# Substitutions in a nanobody modelled against an RRM domain-containing protein

The target was an RRM domain-containing protein from Laurasiatheria.

Target sequence: RPPDLPLEKPVPDYLPNYILFLNNLPEETNKMMLSMLFNQFPGFKEVHLVPGRHDIAFVEFENDGQARAARDALQGFKITPSHAMKITYAKK

Starting nanobody, numbered sequentially rather than by an antibody scheme: QVQLQESGGGLVQAGGSLRLSCAVSGSVYIILRMDWYRQAPGKQRELVASLNMLGFTTYADSVKGRFTITRDNAKNTVYLQMNSLKPEDTAVYYCHAEILRSASSAGTYDYWGQGTQVTVSS

Predicted structure:
Amino acid sequence: RPPDLPLEKPVPDYLPNYILFLNNLPEETNKMMLSMLFNQFPGFKEVHLVPGRHDIAFVEFENDGQARAARDALQGFKITPSHAMKITYAKK
Amino acid sequence: QVQLQESGGGLVQAGGSLRLSCAVSGSVYIILRMDWYRQAPGKQRELVASLNMLGFTTYADSVKGRFTITRDNAKNTVYLQMNSLKPEDTAVYYCHAEILRSASSAGTYDYWGQGTQVTVSS
């Protein structure tokens, strides 16, 4: 390795982040629906949809502790009995 | 503790209607999803209808167009309007809820009611 022993860089998707990445969303999911859910958690700021991708969204919080709390509370939430929402940390 | 209480079951002639209710009480922060299941004698429990807080609904094919799930958020109550009933709809109907108990909980919890009998005579 080069002269410095580099620290193992965390993959951005593993690091705590104030932005959550949602996936496995039903086709009819919209910003207002997700905002109504996430607004019930402290520190919620905004939902961002991705044009052309109905199955994903990003949710921004004031800090990573608040994002973690929401992620932990809603992990495995079944939008339908057969369809669980998946929540991870967003890539920076 | 969270409790689910069903009501509205009974005996009805084929072609008739019933409305089931399920009231949720206890320590509830968010009701994420409410479902109706049914179980006829000797059969597996099956999903009938589902409604979540985002507004998504799911219906079993056998009840589409005849049954409608709705909710009253102020009362933490879900309803199943059952129209054009058939003898095949005879079963015990169970309410189910997926609930978030607090903003800081780790995960969600599943709760079931005791069931209400629906009997459809020909």
């Amino acid at each position: 390795r080069p002269p410095d022993l580099p620290l193992e860089k965390p993959v951005p998707d593993y690091l705590p982040n104030y932005i959550l990445f949602l996936n496995n969303l039903p086709e009819e999911t919209n910003k207002m629906m997700l905002s109504m859910l996430f607004n019930q958690f402290p520190g919620f700021k905004e939902v961002h949809l991705v044009p052309g991708r109905h199955d994903i969204a990003f949710v921004e919080f004031e800090n990573d502790g608040q994002a973690r709390a929401a992620r932990d509370a809603l992990q495995g939430f079944k939008i339908t009995p057969s369809h669980a929402m998946k929540i991870t940390y967003a890539k920076k | 503790q969270v409790q689910l209480q069903e009501s509205g079951g009974g005996l009805v002639q084929a072609g008739g209607s019933l409305r089931l209710s399920c009231a949720v009480s206890g320590s509830v922060y968010i009701i994420l999803r409410m479902d109706w299941y049914r179980q006829a004698p000797g059969k597996q429990r099956e999903l009938v209808a589902s409604l979540n807080m985002l507004g998504f609904t799911t219906y079993a094919d056998s009840v589409k167009g005849r049954f409608t799930i709705t909710r009253d958020n102020a009362k933490n109550t879900v309803y199943l309007q059952m129209n054009s009933l058939k003898p095949e709809d005879t079963a015990v109907y169970y309410c189910h809820a997926e609930i978030l108990r607090s903003a800081s909980s780790a995960g969600t919890y599943d709760y079931w009611g005791q069931g209400t009998q629906v009997t459809v005579s020909s």

All structures and binding changes described here were computed by structure prediction, and none was measured.

Variant 1. E98F+L100Y altered CDR3 of the starting design. E98 lay against target F77 and hydrogen-bonded to the backbone of target K78, while L100 touched target F41 and A73. The pair was predicted to be damaging. No reliable binding arrangement emerged, perhaps because the rings crowded the site, although neither substitution could be blamed individually.

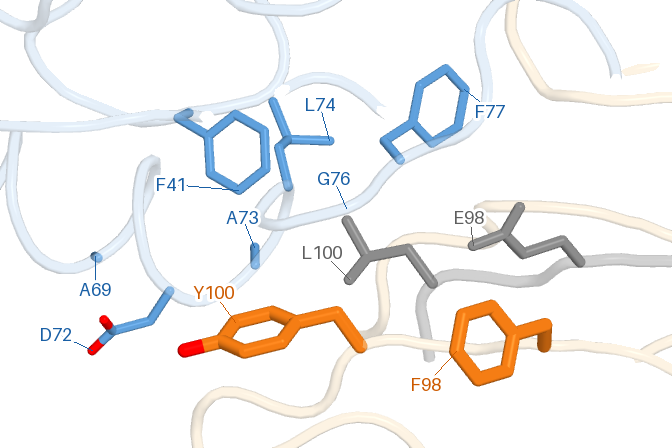
E98F+L100Y near target F41, A73 and F77, with old side chains in gray, new ones in orange and target residues in blue. In every panel, a dashed line is a polar contact in that particular model; some don't hold up in repeat predictions, and the text doesn't count them.

Variant 2. M53I replaced a CDR2 methionine that rested on L37, in a target helix. Predicted binding was stronger, and this became the running best. I53 touched both L37 and target F77, and binder N52 and L54 also reached F77, while binder R33 and L47 lost contacts around target K78 and P81. The compact, branched side chain probably helped CDR2 settle onto this hydrophobic patch.

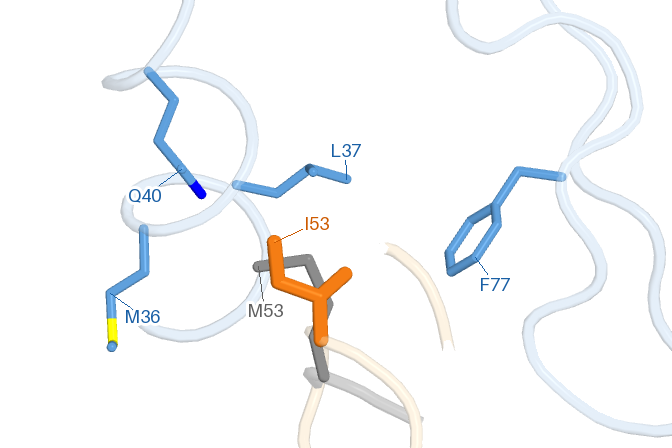
M53I beside target L37 and F77.

Variant 3. Y29N changed a CDR1 tyrosine that hydrogen-bonded to the backbone of target Q40. The result was a predicted loss, and the tyrosine stayed. N29 made no lasting contact with the target. Asparagine can form hydrogen bonds, but it was probably too short to reach this surface.

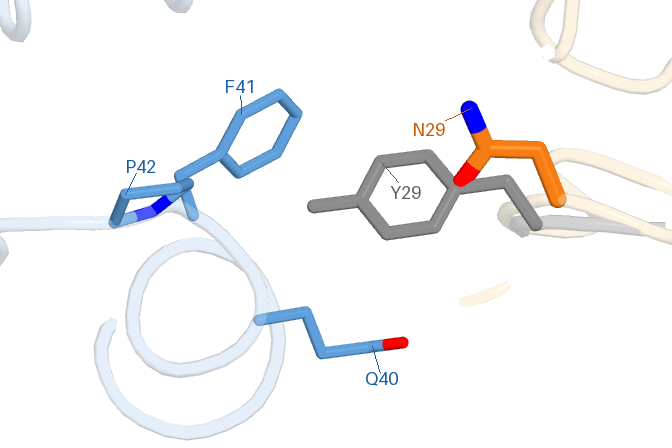
Y29N near target Q40, F41 and P42.

Variant 4. N52L replaced a CDR2 asparagine that touched target F77 and hydrogen-bonded to the backbone of target I79. It was predicted to be strongly deleterious, so N52 was retained. The complex could not be modelled with confidence. Leucine is similar in size but has no amide, which suggested that the hydrogen bond helped anchor CDR2.

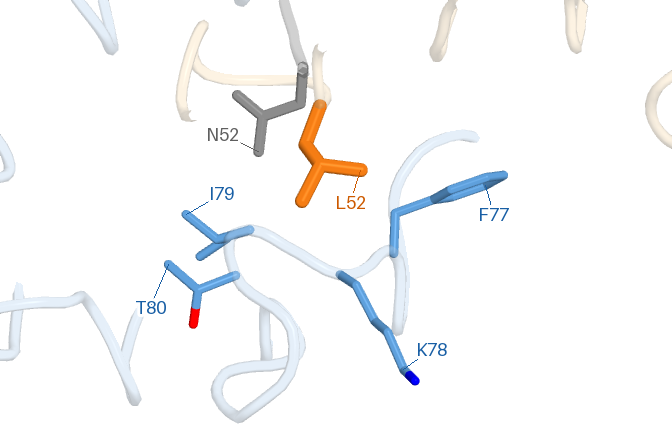
N52L beside target F77 and I79.

Variant 5. Y29F removed the hydroxyl from the CDR1 tyrosine that bonded to the backbone of target Q40. This was predicted to be advantageous and joined M53I in the running best. F29 lay against target Q40 and F41, while binder L100 lost touch with F41. Taken with Y29N, this suggested that a well-seated ring was worth more here than a polar group.

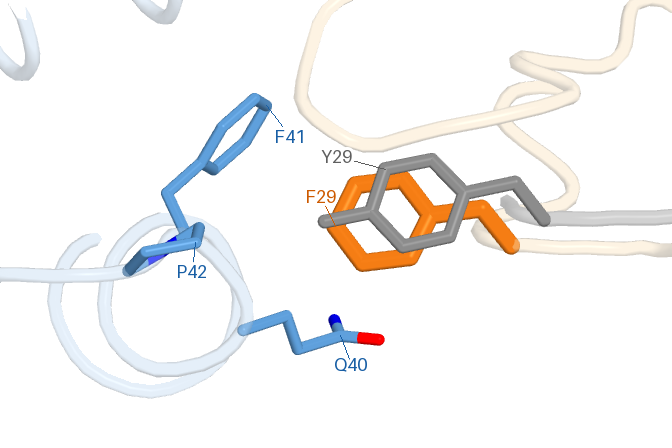
Y29F beside target Q40 and F41.

Variant 6. F56L+G107K changed a CDR2 ring nestled among target P26, E28, M33, I79 and T80, plus a CDR3 glycine that by now had no persistent target contact. A large predicted loss ruled the pair out. The model found no dependable placement for the nanobody. Leucine may have underfilled the ring's site, or lysine may have disturbed the CDR3 backbone.

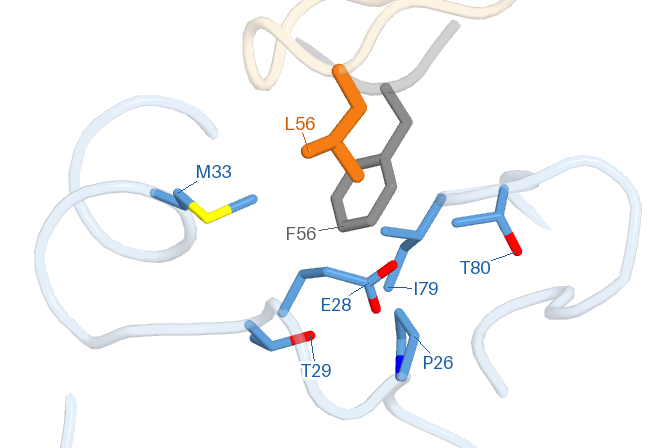
F56L among target P26, E28, M33, I79 and T80.

Variant 7. F56Y+A106G added a hydroxyl to the same ring and trimmed a CDR3 alanine that grazed target D72. Predicted binding was much weaker, and neither substitution was kept. Yet Y56 preserved the ring's contacts and added a hydrogen bond to target T29, while G106 still grazed D72. The contacts did not explain the outcome, a reminder that an extra hydrogen bond guarantees nothing.

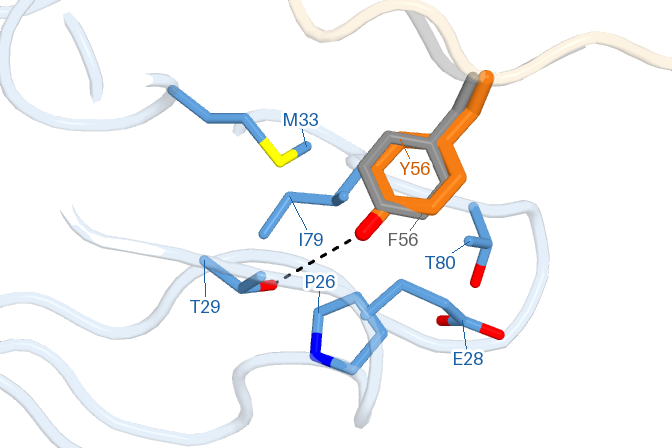
F56Y near target P26, T29, M33 and I79.

Variant 8. T58A+G107L replaced a CDR2 threonine that brushed target P81, and the CDR3 glycine, which had no regular target partner. The combination was predicted to be highly damaging and was dropped. Neither new residue engaged the target, although binder A106 moved against target D72. These small shifts hardly accounted for the result, but CDR3 may have needed backbone angles that glycine adopts most easily.

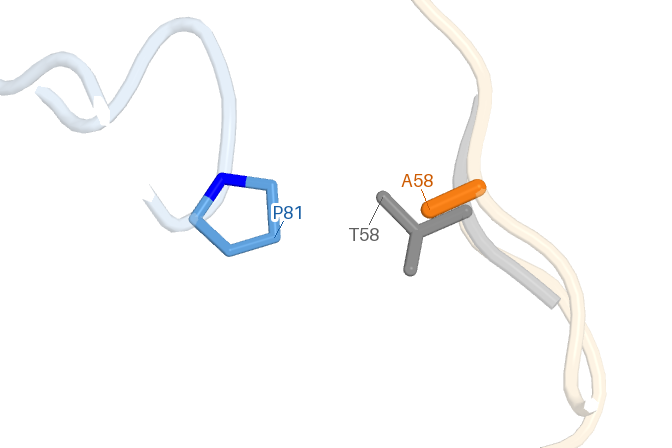
T58A near target P81.

Variant 9. A103P+T108G changed two CDR3 residues: A103 touched P42 in a target loop, and T108 had no sustained target contact. A predicted gain brought both into the running best. P103 still touched P42 and G108 remained uninvolved, so the contacts offered no explanation. Proline restricts a backbone and glycine frees it, and either might have favored the bound shape of the loop.

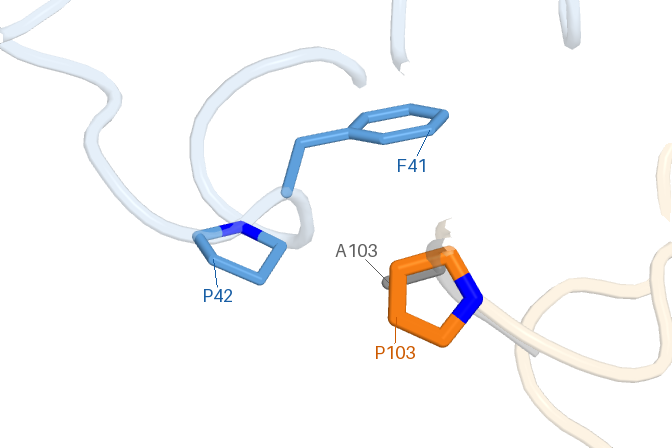
A103P beside target F41 and P42.

Variant 10. L32D+N52D placed acids in CDR1 and CDR2. Both original residues touched target F77, and N52 also bonded to the backbone of target I79. Predicted binding fell sharply, and the pair was discarded. No trustworthy complex was obtained. Burying charges beside a phenylalanine is probably costly, and aspartate also lacks the hydrogen-bond donor of asparagine's side chain.

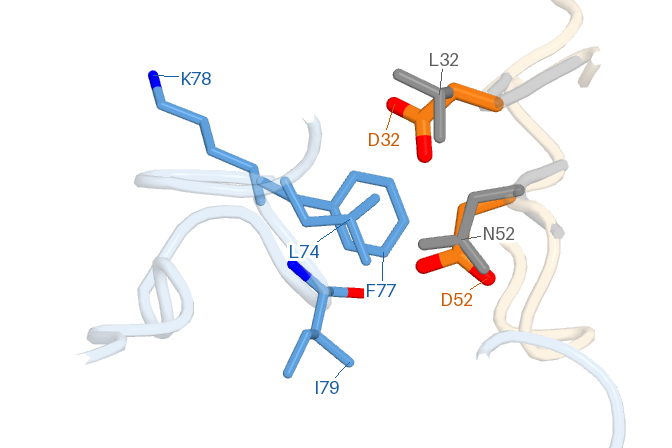
L32D+N52D laid onto the running best's pose, near target L74, F77 and I79.

Variant 11. T58D put an acid in place of the CDR2 threonine that lightly touched target P81. It was predicted to be neutral, leaving the running best unchanged. D58 made the same glancing contact, probably because this position lay at the rim, where a charge could remain in water.

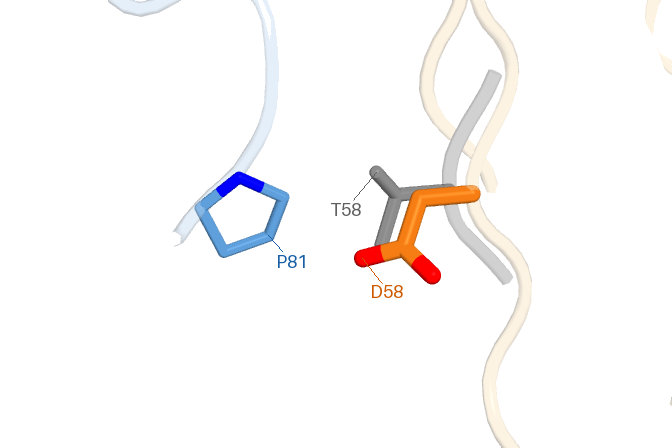
T58D near target P81.

Variant 12. L32D+F56R+T58R introduced charges where binder L32 touched target F77, F56 sat between target P26, M33 and I79, and T58 skimmed target P81. The set was predicted to be severely deleterious and was not adopted. The nanobody's position became uncertain. Charging the hydrophobic contacts at 32 and 56 was a plausible cause, though the effects could not be separated.

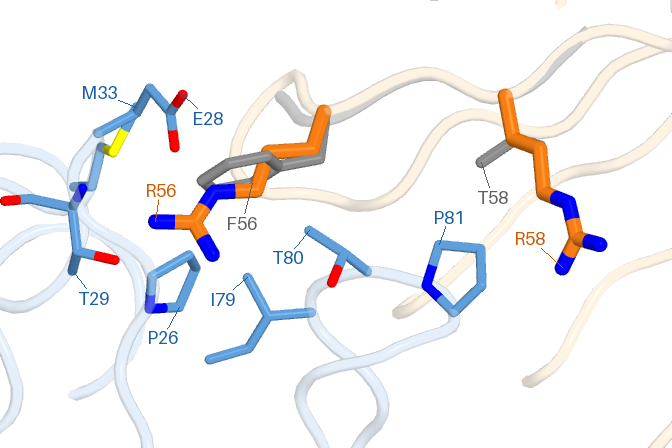
F56R+T58R laid onto the running best's pose, near target P26, M33, I79 and P81.

Variant 13. L32N+I53F+L100I altered all three CDRs. L32 touched target F77, I53 touched target L37 and F77, and L100 touched target A73. Predicted binding was weaker, so the running best stood. Each new residue kept those partners, and F53 also reached target M36 and Q40. However, binder N52, L54 and F56 lost contact with target F77, L37 and P26 respectively, suggesting that the larger ring may have nudged CDR2 out of place.

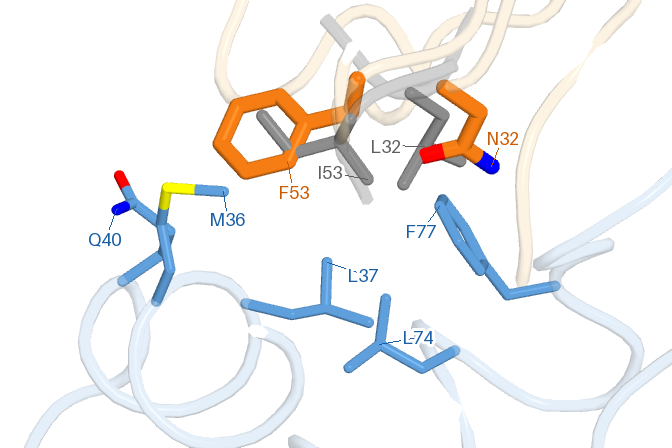
L32N+I53F near target M36, L37, Q40 and F77.

Variant 14. E98Q removed the charge from a CDR3 glutamate that no longer contacted the target consistently. This gave a predicted loss, and glutamate was kept. Q98 did not engage the target either, so direct contacts gave no reason. The acid may have supported the nanobody's own loop structure.

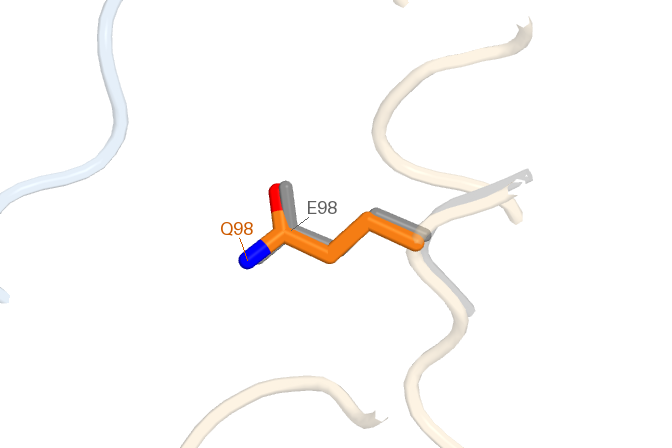
E98Q, with no target residue close enough to be drawn.

Variant 15. I30Y+A106Y enlarged a CDR1 isoleucine lying against target Q40 and F41, and the CDR3 alanine at the edge of target D72. The pair was predicted to be deleterious and was set aside. Y30 hydrogen-bonded to the backbone of target M36, L37 and Q40, and Y106 leaned on D72. Meanwhile binder I53 and L54 lost target L37, and F56 lost target P26. As in variant 13, added bulk may have gained local contacts at the expense of CDR2.

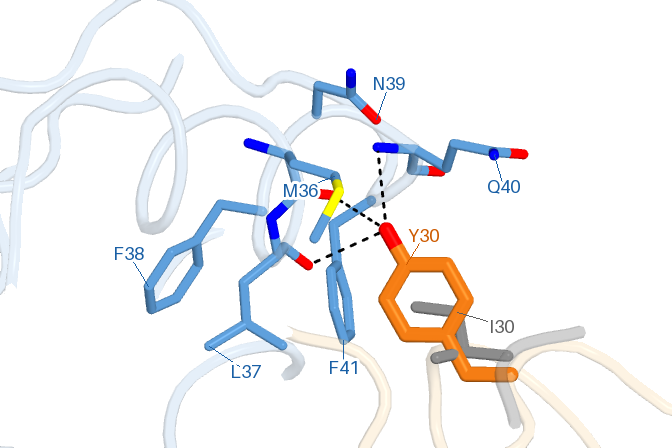
I30Y beside target M36, L37, Q40 and F41.

Variant 16. I53L+F56R+G107D replaced the isoleucine on target L37 and F77, the ring between target P26, M33 and I79, and the glycine, which now brushed target D72 and A73. The predicted loss was large, and nothing was carried forward. The model could not settle on a bound arrangement. Losing the ring, or bringing an acid close to D72, could each have contributed.

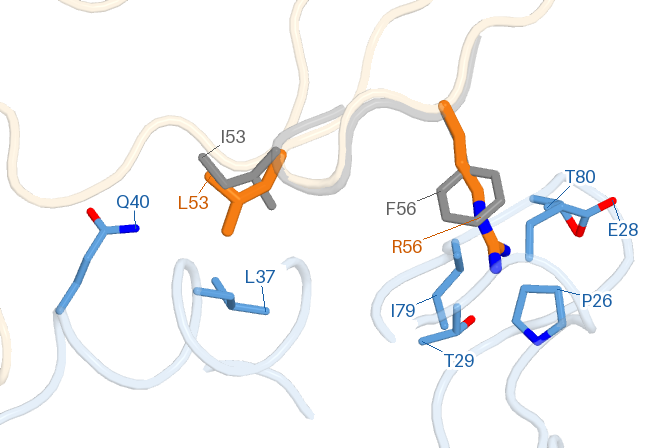
I53L+F56R laid onto the running best's pose, near target P26, L37 and I79.

Variant 17. V28I+S104Y+A106K changed V28 in CDR1 and S104 in CDR3, neither in regular contact with the target, and A106, which skimmed target D72. The set was predicted to be beneficial and became the running best. Y104 rested on target A69, K106 grazed target D72 and A73, and I28 made no lasting contact. Binder P103 also reached target F41, and G107 formed a backbone hydrogen bond with A73. CDR3 seemed better seated along this helix, though no single substitution could be credited.

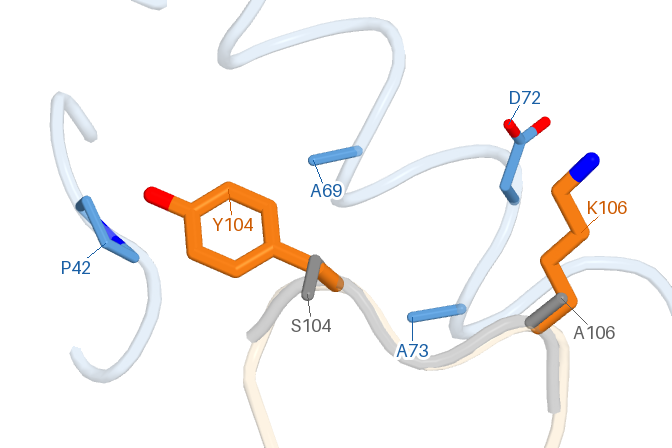
S104Y+A106K near target A69, D72 and A73.

Variant 18. F29Y+Y104S restored two starting residues, replacing rings that touched target Q40 and F41 (F29) and target A69 (Y104). Predicted binding weakened, and both rings stayed. Y29 regained its bond to the Q40 backbone and binder L100 returned to F41, but S104 lost A69, and binder P103 lost target F41 and P42. This agreed with variant 5 without isolating the contribution of Y104.

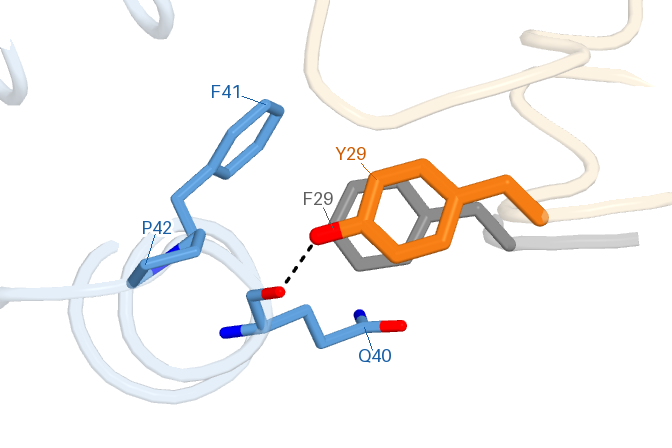
F29Y near target Q40, F41 and P42.

The best design overall was variant 17, carrying V28I+Y29F+M53I+A103P+S104Y+A106K+T108G. Its interface was modelled with confidence, and its predicted binding was much stronger than that of the starting nanobody.

Final sequence: QVQLQESGGGLVQAGGSLRLSCAVSGSIFIILRMDWYRQAPGKQRELVASLNILGFTTYADSVKGRFTITRDNAKNTVYLQMNSLKPEDTAVYYCHAEILRSPYSKGGYDYWGQGTQVTVSS

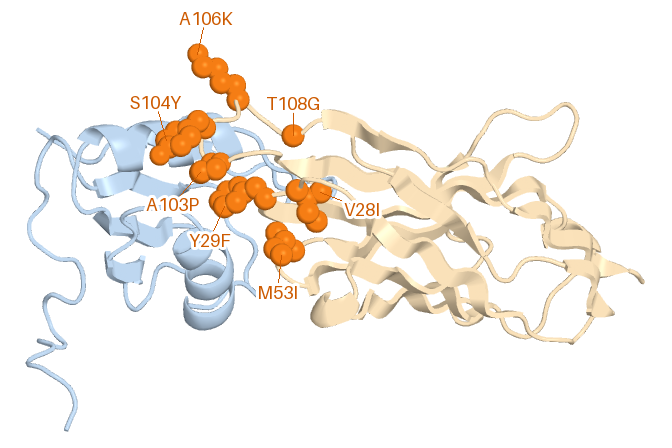
The whole final complex, with the target in pale blue, the nanobody in pale orange and side chains that differ from the start as orange spheres.

Against this target, the predictions favored a largely hydrophobic interface with hydrogen bonds to the target's backbone. In CDR2, they favored asparagine at 52 to bond to target I79, isoleucine at 53 against target L37 and F77, and phenylalanine at 56 among target P26, M33 and I79. L54, never varied, lay across the same patch. In CDR1, they favored phenylalanine at 29 over tyrosine or asparagine, with I30 beside it on target Q40 and F41, and L32 on target F77.

In CDR3, the favored design had L100 on target A73, P103 on target F41 and P42, and Y104 on target A69, while the backbones of S105 and G107 bonded to the helix bearing D72 and A73. E98 was preferred to glutamine despite making no lasting contact, and binder position 58 tolerated an acid.

The predictions argued against replacing binder N52, F56 or G107, putting polar residues at 32, or placing large rings at 30 and 53. Apart from N52, that evidence came from combined substitutions and was less certain. Extra contacts were not favored when they came with a loss of CDR2's fit against the target.